User: The target is the PTS sugar transporter subunit IIB from Erysipelothrix sp.

Target sequence: MIKILCACASGAGSSLLMEMATKKALKSLGVSDSDMKVDHCPLGEAKGQYKQYDALLVGKNFADGSDFVKIAESGFPVLGIRNMMSKDEIAAAIDASGILK

Starting nanobody, numbered sequentially: QVQLQESGGGLVQAGDSLRLSCAASGRISSNYTMGWFRQAPGKEREFVAGIVWGRGYTHYADFVKGRFTISRDNVKNTVYLQMNSLKPEDTAVYYCAASRLIVAKLDEDYVDYWGQGTQVTVSS

Modelled complex:
């Protein structure tokens, strides 16, 4: 089971699109629907939830926040994404992180 | 605080090879993305190559076309750029760069630390 948390700034619309893109990215990397869990949360809640997951995805505009910098420096995979609707960018970042190996 | 020190620049002839080095001082975690940018006179600084420190995942600008190779040495805390088949249009100041995040497409907006730059000049 691969578990991804998407940290987003606002409401359900963009969060849903980001989850869909992340699920497509995992599928393109060979992860079946039954072997993935993709959730989202508000930016301020990520620090209390991220340990339940294998990686944290955050949009480039928010990646400089002190919470995300601290999480990354602890060694937990924090992936910076420019286009949160790009399955290709998200797939490349997941591959670069090494969480599937 | 990470400090980046480039070396290995110089004057070479077209077709030559050159290897740039970037020594990092301070802690480099597996989550850093390191890379190289360049700026020719009168032009904007542009991405050349990037590498994720922990996994060694690499990414290149399209103009590289297999001529340049980025690598790193965990023991020496050093990133390299091997530049082969150099052309006069490769003449630029080359900058080492580091981001504290895993990114597959490094750009200036992600860069947290910059080196001072090293000049590469390719004569015809």
């Amino acid at each position: 089971m691969i578990k991804i948390l998407c940290a987003c700034a606002s409401g359900a619309g963009s969060s849903l699109l980001m989850e869909m893109a992340t699920k497509k990215a995992l599928k393109s990397l060979g992860v079946s629907d039954s072997d993935m869990k993709v959730d989202h949360c508000p930016l301020g809640e990520a620090k209390g939830q991220y340990k339940q997951y294998d990686a944290l995805l955050v949009g480039k505009n928010f990646a400089d926040g002190s919470d995300f910098v601290k999480i990354a420096e602890s060694g937990f995979p924090v992936l910076g994404i420019r286009n949160m609707m790009s399955k290709d960018e998200i797939a490349a970042a997941i591959d670069a992180s090494g969480i599937l190996k | 605080q990470v400090q980046l020190q480039e070396s290995g620049g110089g004057l070479v002839q077209a077709g030559d090879s050159l290897r740039l080095s970037c020594a990092a001082s301070g802690r480099i975690s597996s989550n850093y993305t390191m890379g190289w940018f360049r700026q020719a006179p009168g032009k904007e600084r542009e991405f050349v190559a990037g590498i994720v420190w922990g996994r060694g995942y690499t990414h290149y600008a399209d103009f590289v076309k297999g001529r340049f190779t980025i690598s790193r040495d965990n023991v020496k805390n050093t990133v390299y750029l091997q530049m082969n088949s150099l052309k006069p249009e490769d003449t630029a100041v080359y900058y080492c760069a580091a981001s504290r995040l895993i990114v597959a497409k490094l750009d200036e907006d992600y860069v947290d630390y910059w080196g001072q730059g090293t000049q590469v000049t390719v004569s015809s």

All structures and effects here come from computation rather than experiment.

Say whether Ile102His hurts or helps the binder's binding to the target.

Expert: It is predicted to hurt badly. Ile102, in CDR3, rests against target Pro77, Leu79, Ala96 and Ser97, while its backbone hydrogen-bonds to the strand at Val78 and Gly80. Histidine yields no reliable pose, probably because its polar ring suits this largely hydrophobic spot poorly.

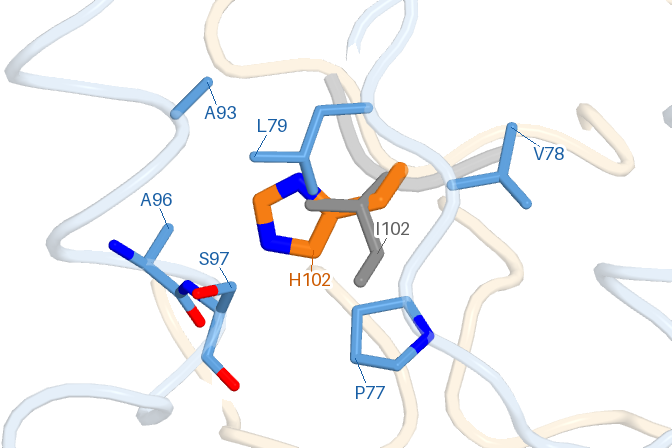
Ile102His near target Pro77, Leu79 and Ala96, with the old side chain gray, the new orange and target residues blue. Each close-up shows one of several predicted models, with close polar atoms joined by dashes; the text goes by what most predictions agree on, which may be fewer bonds.

User: What's the binding outcome of Arg27His?

Expert: No meaningful shift is predicted. Either side chain at this CDR1 position only grazes target Glu73, so arginine stays.

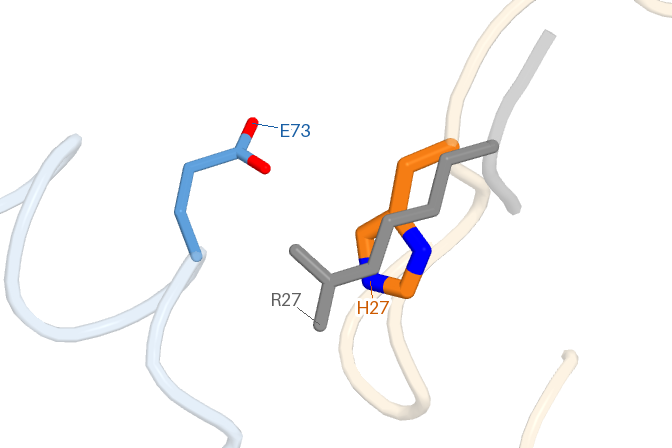
Arg27His beside target Glu73.

User: Does the Asp109Glu variant bind less well than the best design so far?

Expert: No, it is predicted to bind better, and the mutation is kept. Asp109, in CDR3, forms salt bridges with target Lys60 and Arg82. The longer glutamate preserves the charge but makes no lasting contact here, so the contacts leave the gain unexplained.

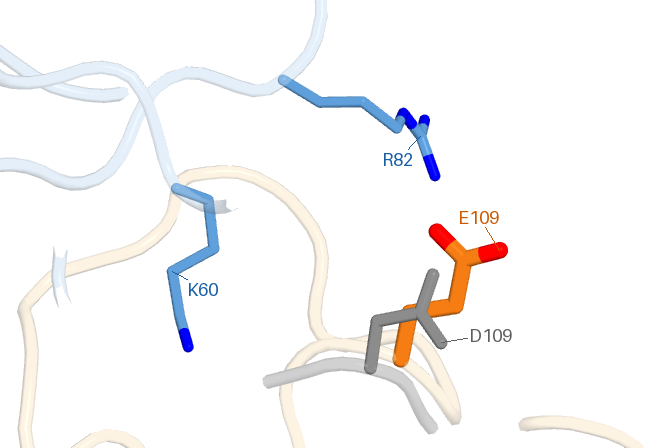
Asp109Glu with target Lys60 and Arg82.

User: Does the Asn31Ser+Asp112Gly variant hold on to the target more tightly?

Expert: Seemingly not; its predicted grip loosens. In CDR1, Asn31 hydrogen-bonds to the target backbone at Ala72, Phe76 and Val78, whereas serine reaches Gly75 and Phe76. In CDR3, glycine removes a like-charge encounter with target Asp64, which binder Arg100 now pairs with, but packing on target Arg82, Ala93 and Asp95 is lost elsewhere. Neither mutation can be blamed individually.

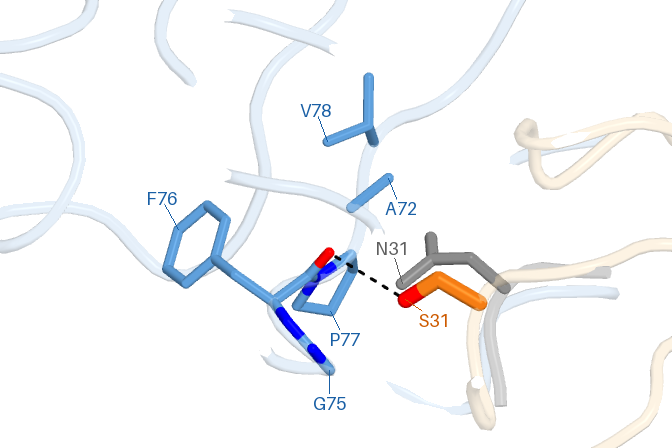
Asn31Ser with target Ala72, Gly75, Phe76 and Val78.

User: Is it true that Asn31Ile would leave binding unaffected?

Expert: No, predicted binding would drop sharply. Isoleucine's side chain cannot hydrogen-bond, and the position loses its hold on the target backbone. New contacts from binder Tyr32, Val52 and Tyr110 evidently fail to compensate.

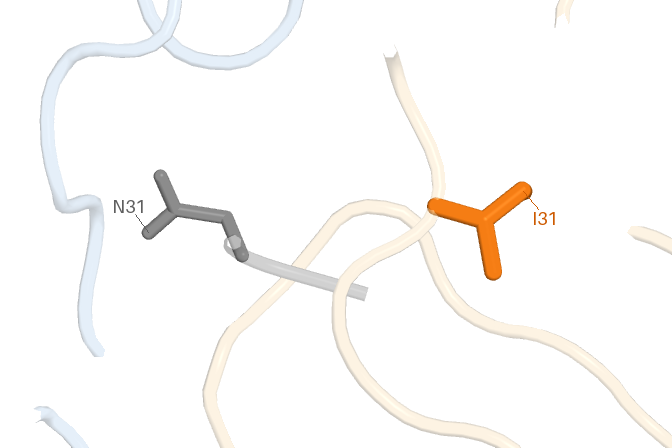
Asn31Ile, with the old binder laid onto the new pose.

User: Say whether Ile102Met hurts or helps binding.

Expert: It hurts considerably, in the prediction. Methionine retains target Leu79, Ser97 and the backbone bond to Gly80, but loses Pro77, Ala96 and the bond to Val78. Hydrophobicity alone seems insufficient: isoleucine's branching near the backbone may support the strand pairing.

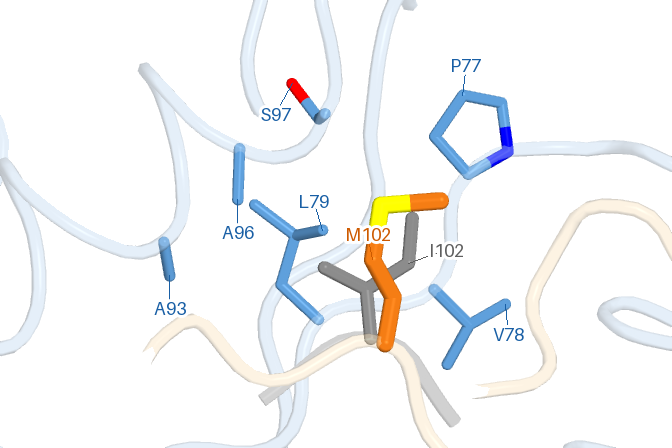
Ile102Met with target Pro77, Val78, Leu79 and Ala96.

User: What's the binding outcome of Tyr57Asp?

Expert: A large predicted reduction. Tyr57, in CDR2, lies against target Asp95 and Ala96 on a helix. With aspartate, the complex has no dependable pose, plausibly because a broad ring gives way to a negative charge beside the target's own.

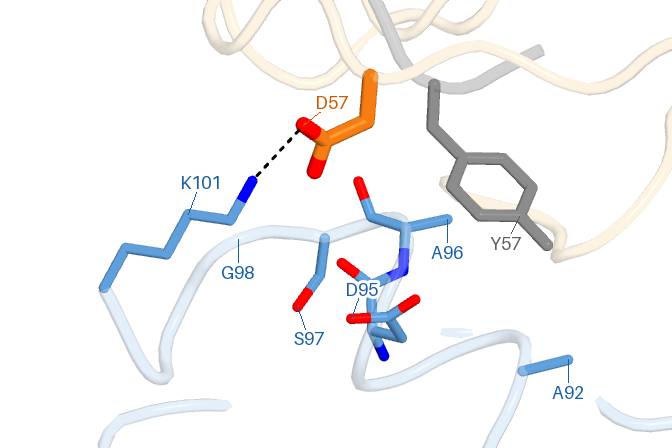
Tyr57Asp near target Ala92, Asp95 and Ala96.

User: Does the Ile102Val+Tyr110Phe variant bind less well than the best design so far?

Expert: No, modelled binding improves, and both mutations carry forward. Valine, branched like isoleucine, gives up target Pro77 but preserves the strand pairing and remaining packing. In CDR3, Phe110 lacks tyrosine's hydrogen bond to the target's Arg82 backbone, yet extends its packing from Lys60 and Arg82 to Ala63, Gly80 and Ile81. Binder Asp107 also gains a salt bridge with target Lys60, while Asn31 shifts to target Gly75. The credit cannot be divided between the mutations.

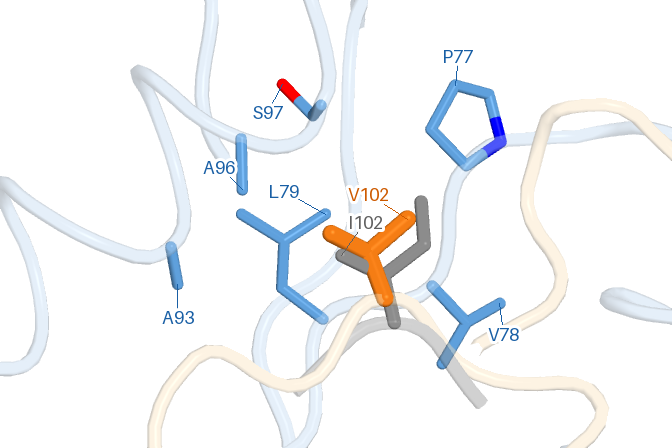
Ile102Val with target Val78, Leu79, Ala96 and Ser97.

User: Does the Arg100Tyr variant hold on more tightly?

Expert: Seemingly not; its modelled grip loosens greatly. Arg100, in CDR3, touches target Val69 and forms a salt bridge with Glu73. Tyrosine instead meets target Asp64, and the binder shifts, losing contacts with Lys60, Glu89 and Ala93. The bulky ring may not fit the original site.

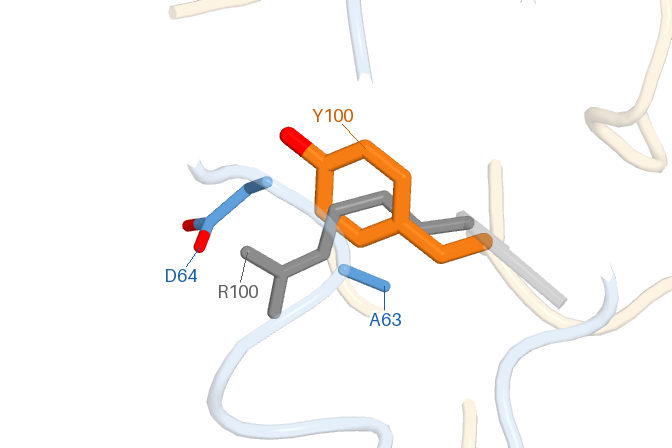
Arg100Tyr near target Ala63 and Asp64, with the old binder laid onto the new pose.

User: Is it true that Arg100Thr would leave binding unaffected?

Expert: Yes, essentially unaffected in the prediction, so arginine remains. Threonine touches target Glu73 without a salt bridge, while binder Tyr113 gains a hydrogen bond to that glutamate and Lys105 meets target Arg82. The positive charge at position 100 appears dispensable.

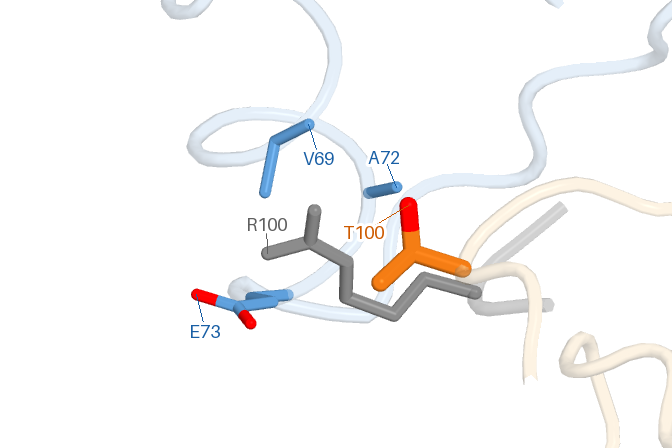
Arg100Thr with target Val69, Ala72 and Glu73.

User: Say whether Arg55Asn hurts or helps binding.

Expert: It is expected to hurt. Arg55, in CDR2, forms a salt bridge and hydrogen bond with target Asp95 and leans on Ala96. The shorter, neutral asparagine bonds to the target backbone at Ala96 and Ser97 instead, and binder Asp107 loses its pairing with target Lys60. Arginine's reach and charge probably both matter.

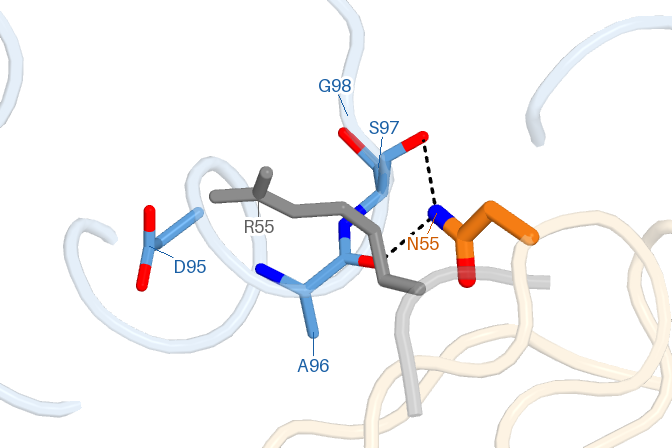
Arg55Asn with target Asp95, Ala96 and Ser97.

User: What's the binding outcome of Arg100Thr+Leu106Pro?

Expert: No meaningful computed shift, and neither is kept. Threonine again touches target Glu73, and CDR3 position 106 merely brushes target Arg82 as leucine or proline. Since threonine alone is also neutral, proline seems tolerated there.

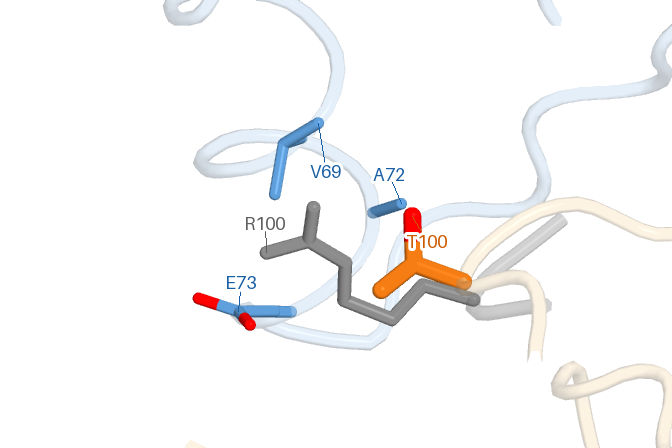
Arg100Thr from the paired mutations, with target Val69, Ala72 and Glu73.

User: Does the Arg100Pro variant bind less well than the best design so far?

Expert: No, it is predicted to bind better and takes over that role. Proline sits against target Ala72 and Glu73, and binder Tyr113 hydrogen-bonds to Glu73. Arginine's salt bridge goes, as does one that binder Glu109 has by now formed with target Lys60. Threonine produces similar contacts without a gain, so proline's advantage may come from touching Ala72 or stiffening the loop.

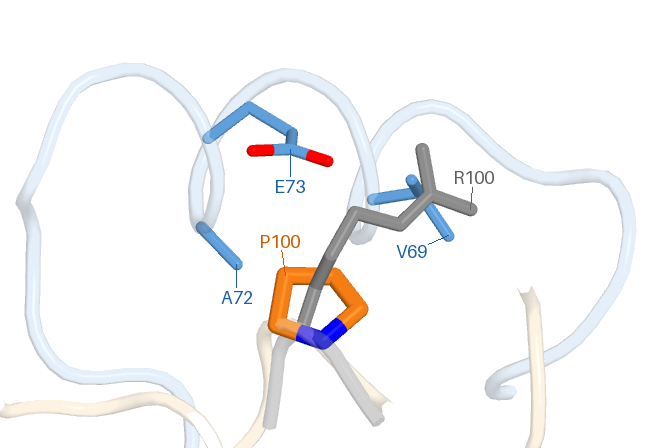
Arg100Pro with target Val69, Ala72 and Glu73.

User: Does the Glu109Lys variant hold on more tightly?

Expert: Seemingly not; its predicted grip weakens drastically, and no convincing pose emerges. Glu109 only skims target Lys60, Asn61 and Asp64, but charge acts at a distance, and lysine may be repelled by the target's Lys60 and Arg82.

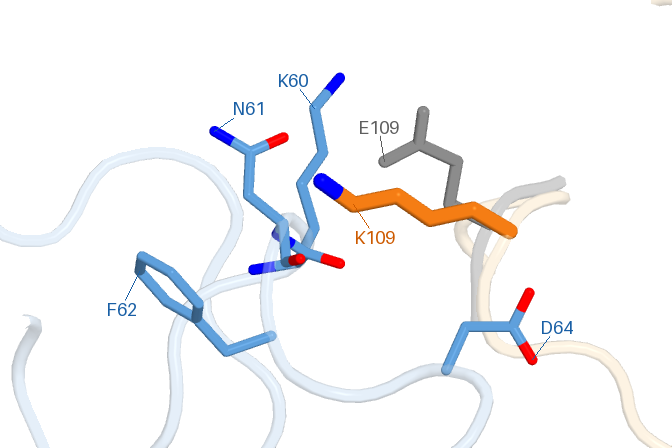
Glu109Lys near target Lys60, Asn61 and Asp64, with the variant laid onto the earlier design's pose.

User: Is it true that Asn31Ile+Val103Ile would leave binding unaffected?

Expert: No, computed binding would fall steeply, with no trustworthy pose. Asn31 hydrogen-bonds to the target's Gly75 backbone, while Val103 in CDR3 hardly meets target Gly80. Asn31Ile is very damaging alone in an earlier step and could account for this, leaving the effect of Val103Ile unknown.

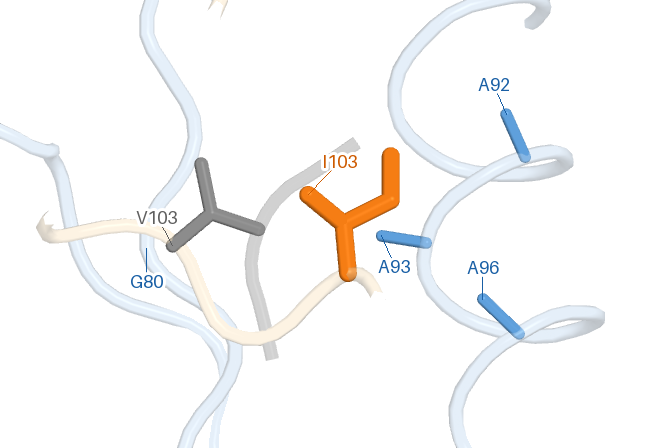
Val103Ile near target Gly80, Ala92, Ala93 and Ala96.

User: Say whether Lys105His hurts or helps binding.

Expert: Neither, by prediction, so lysine stays. Both side chains at this CDR3 position lie against target Arg82 and Glu89. Histidine adds a hydrogen bond to Arg82 without evident benefit.

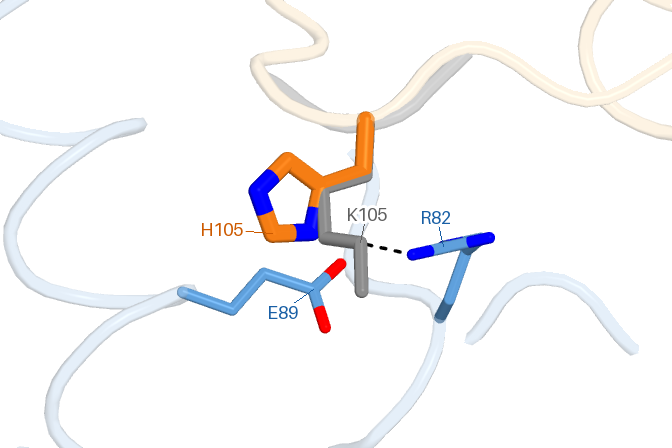
Lys105His with target Arg82 and Glu89.

User: Which design is best overall, and what does this target want from a binder?

Expert: The best carries Arg100Pro+Ile102Val+Asp109Glu+Tyr110Phe. It is predicted to bind far better than the start, with a confidently modelled interface.

Final sequence: QVQLQESGGGLVQAGDSLRLSCAASGRISSNYTMGWFRQAPGKEREFVAGIVWGRGYTHYADFVKGRFTISRDNVKNTVYLQMNSLKPEDTAVYYCAASPLVVAKLDEEFVDYWGQGTQVTVSS

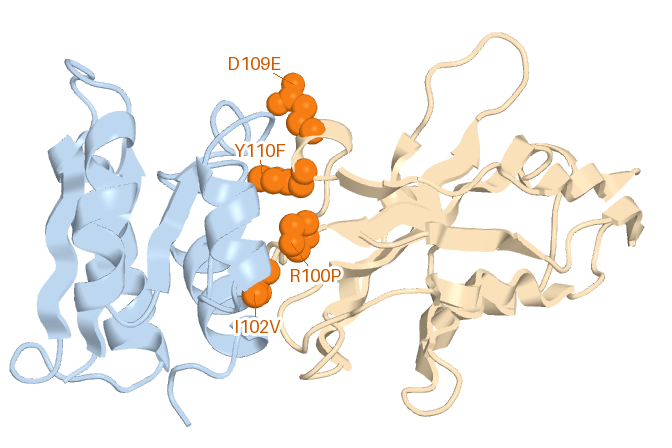
The final complex, with the target pale blue, the binder pale orange and side chains that differ from the start as orange spheres.

The predictions favor a CDR3 that pairs with the target strand at Val78 and Gly80, with a compact, branched hydrophobic residue, valine or isoleucine, at binder position 102. Phenylalanine at 110, seen only together with Val102, covers target Lys60, Ala63 and Gly80 through Arg82. Acidic residues at binder positions 107 and 109 suit the target's Lys60 and Arg82, though 107 is never varied. Proline fares best at 100, beside target Ala72 and Glu73.

Outside CDR3, the predictions favor binder Asn31 for hydrogen bonding to the target backbone, Arg55 opposite target Asp95, and Tyr57 against the helix bearing Ala96. Binder positions 27, 105 and 106 tolerate the changes tried. The predicted choices to avoid are isoleucine at 31, asparagine at 55, aspartate at 57, tyrosine at 100, histidine or methionine at 102, and lysine at 109.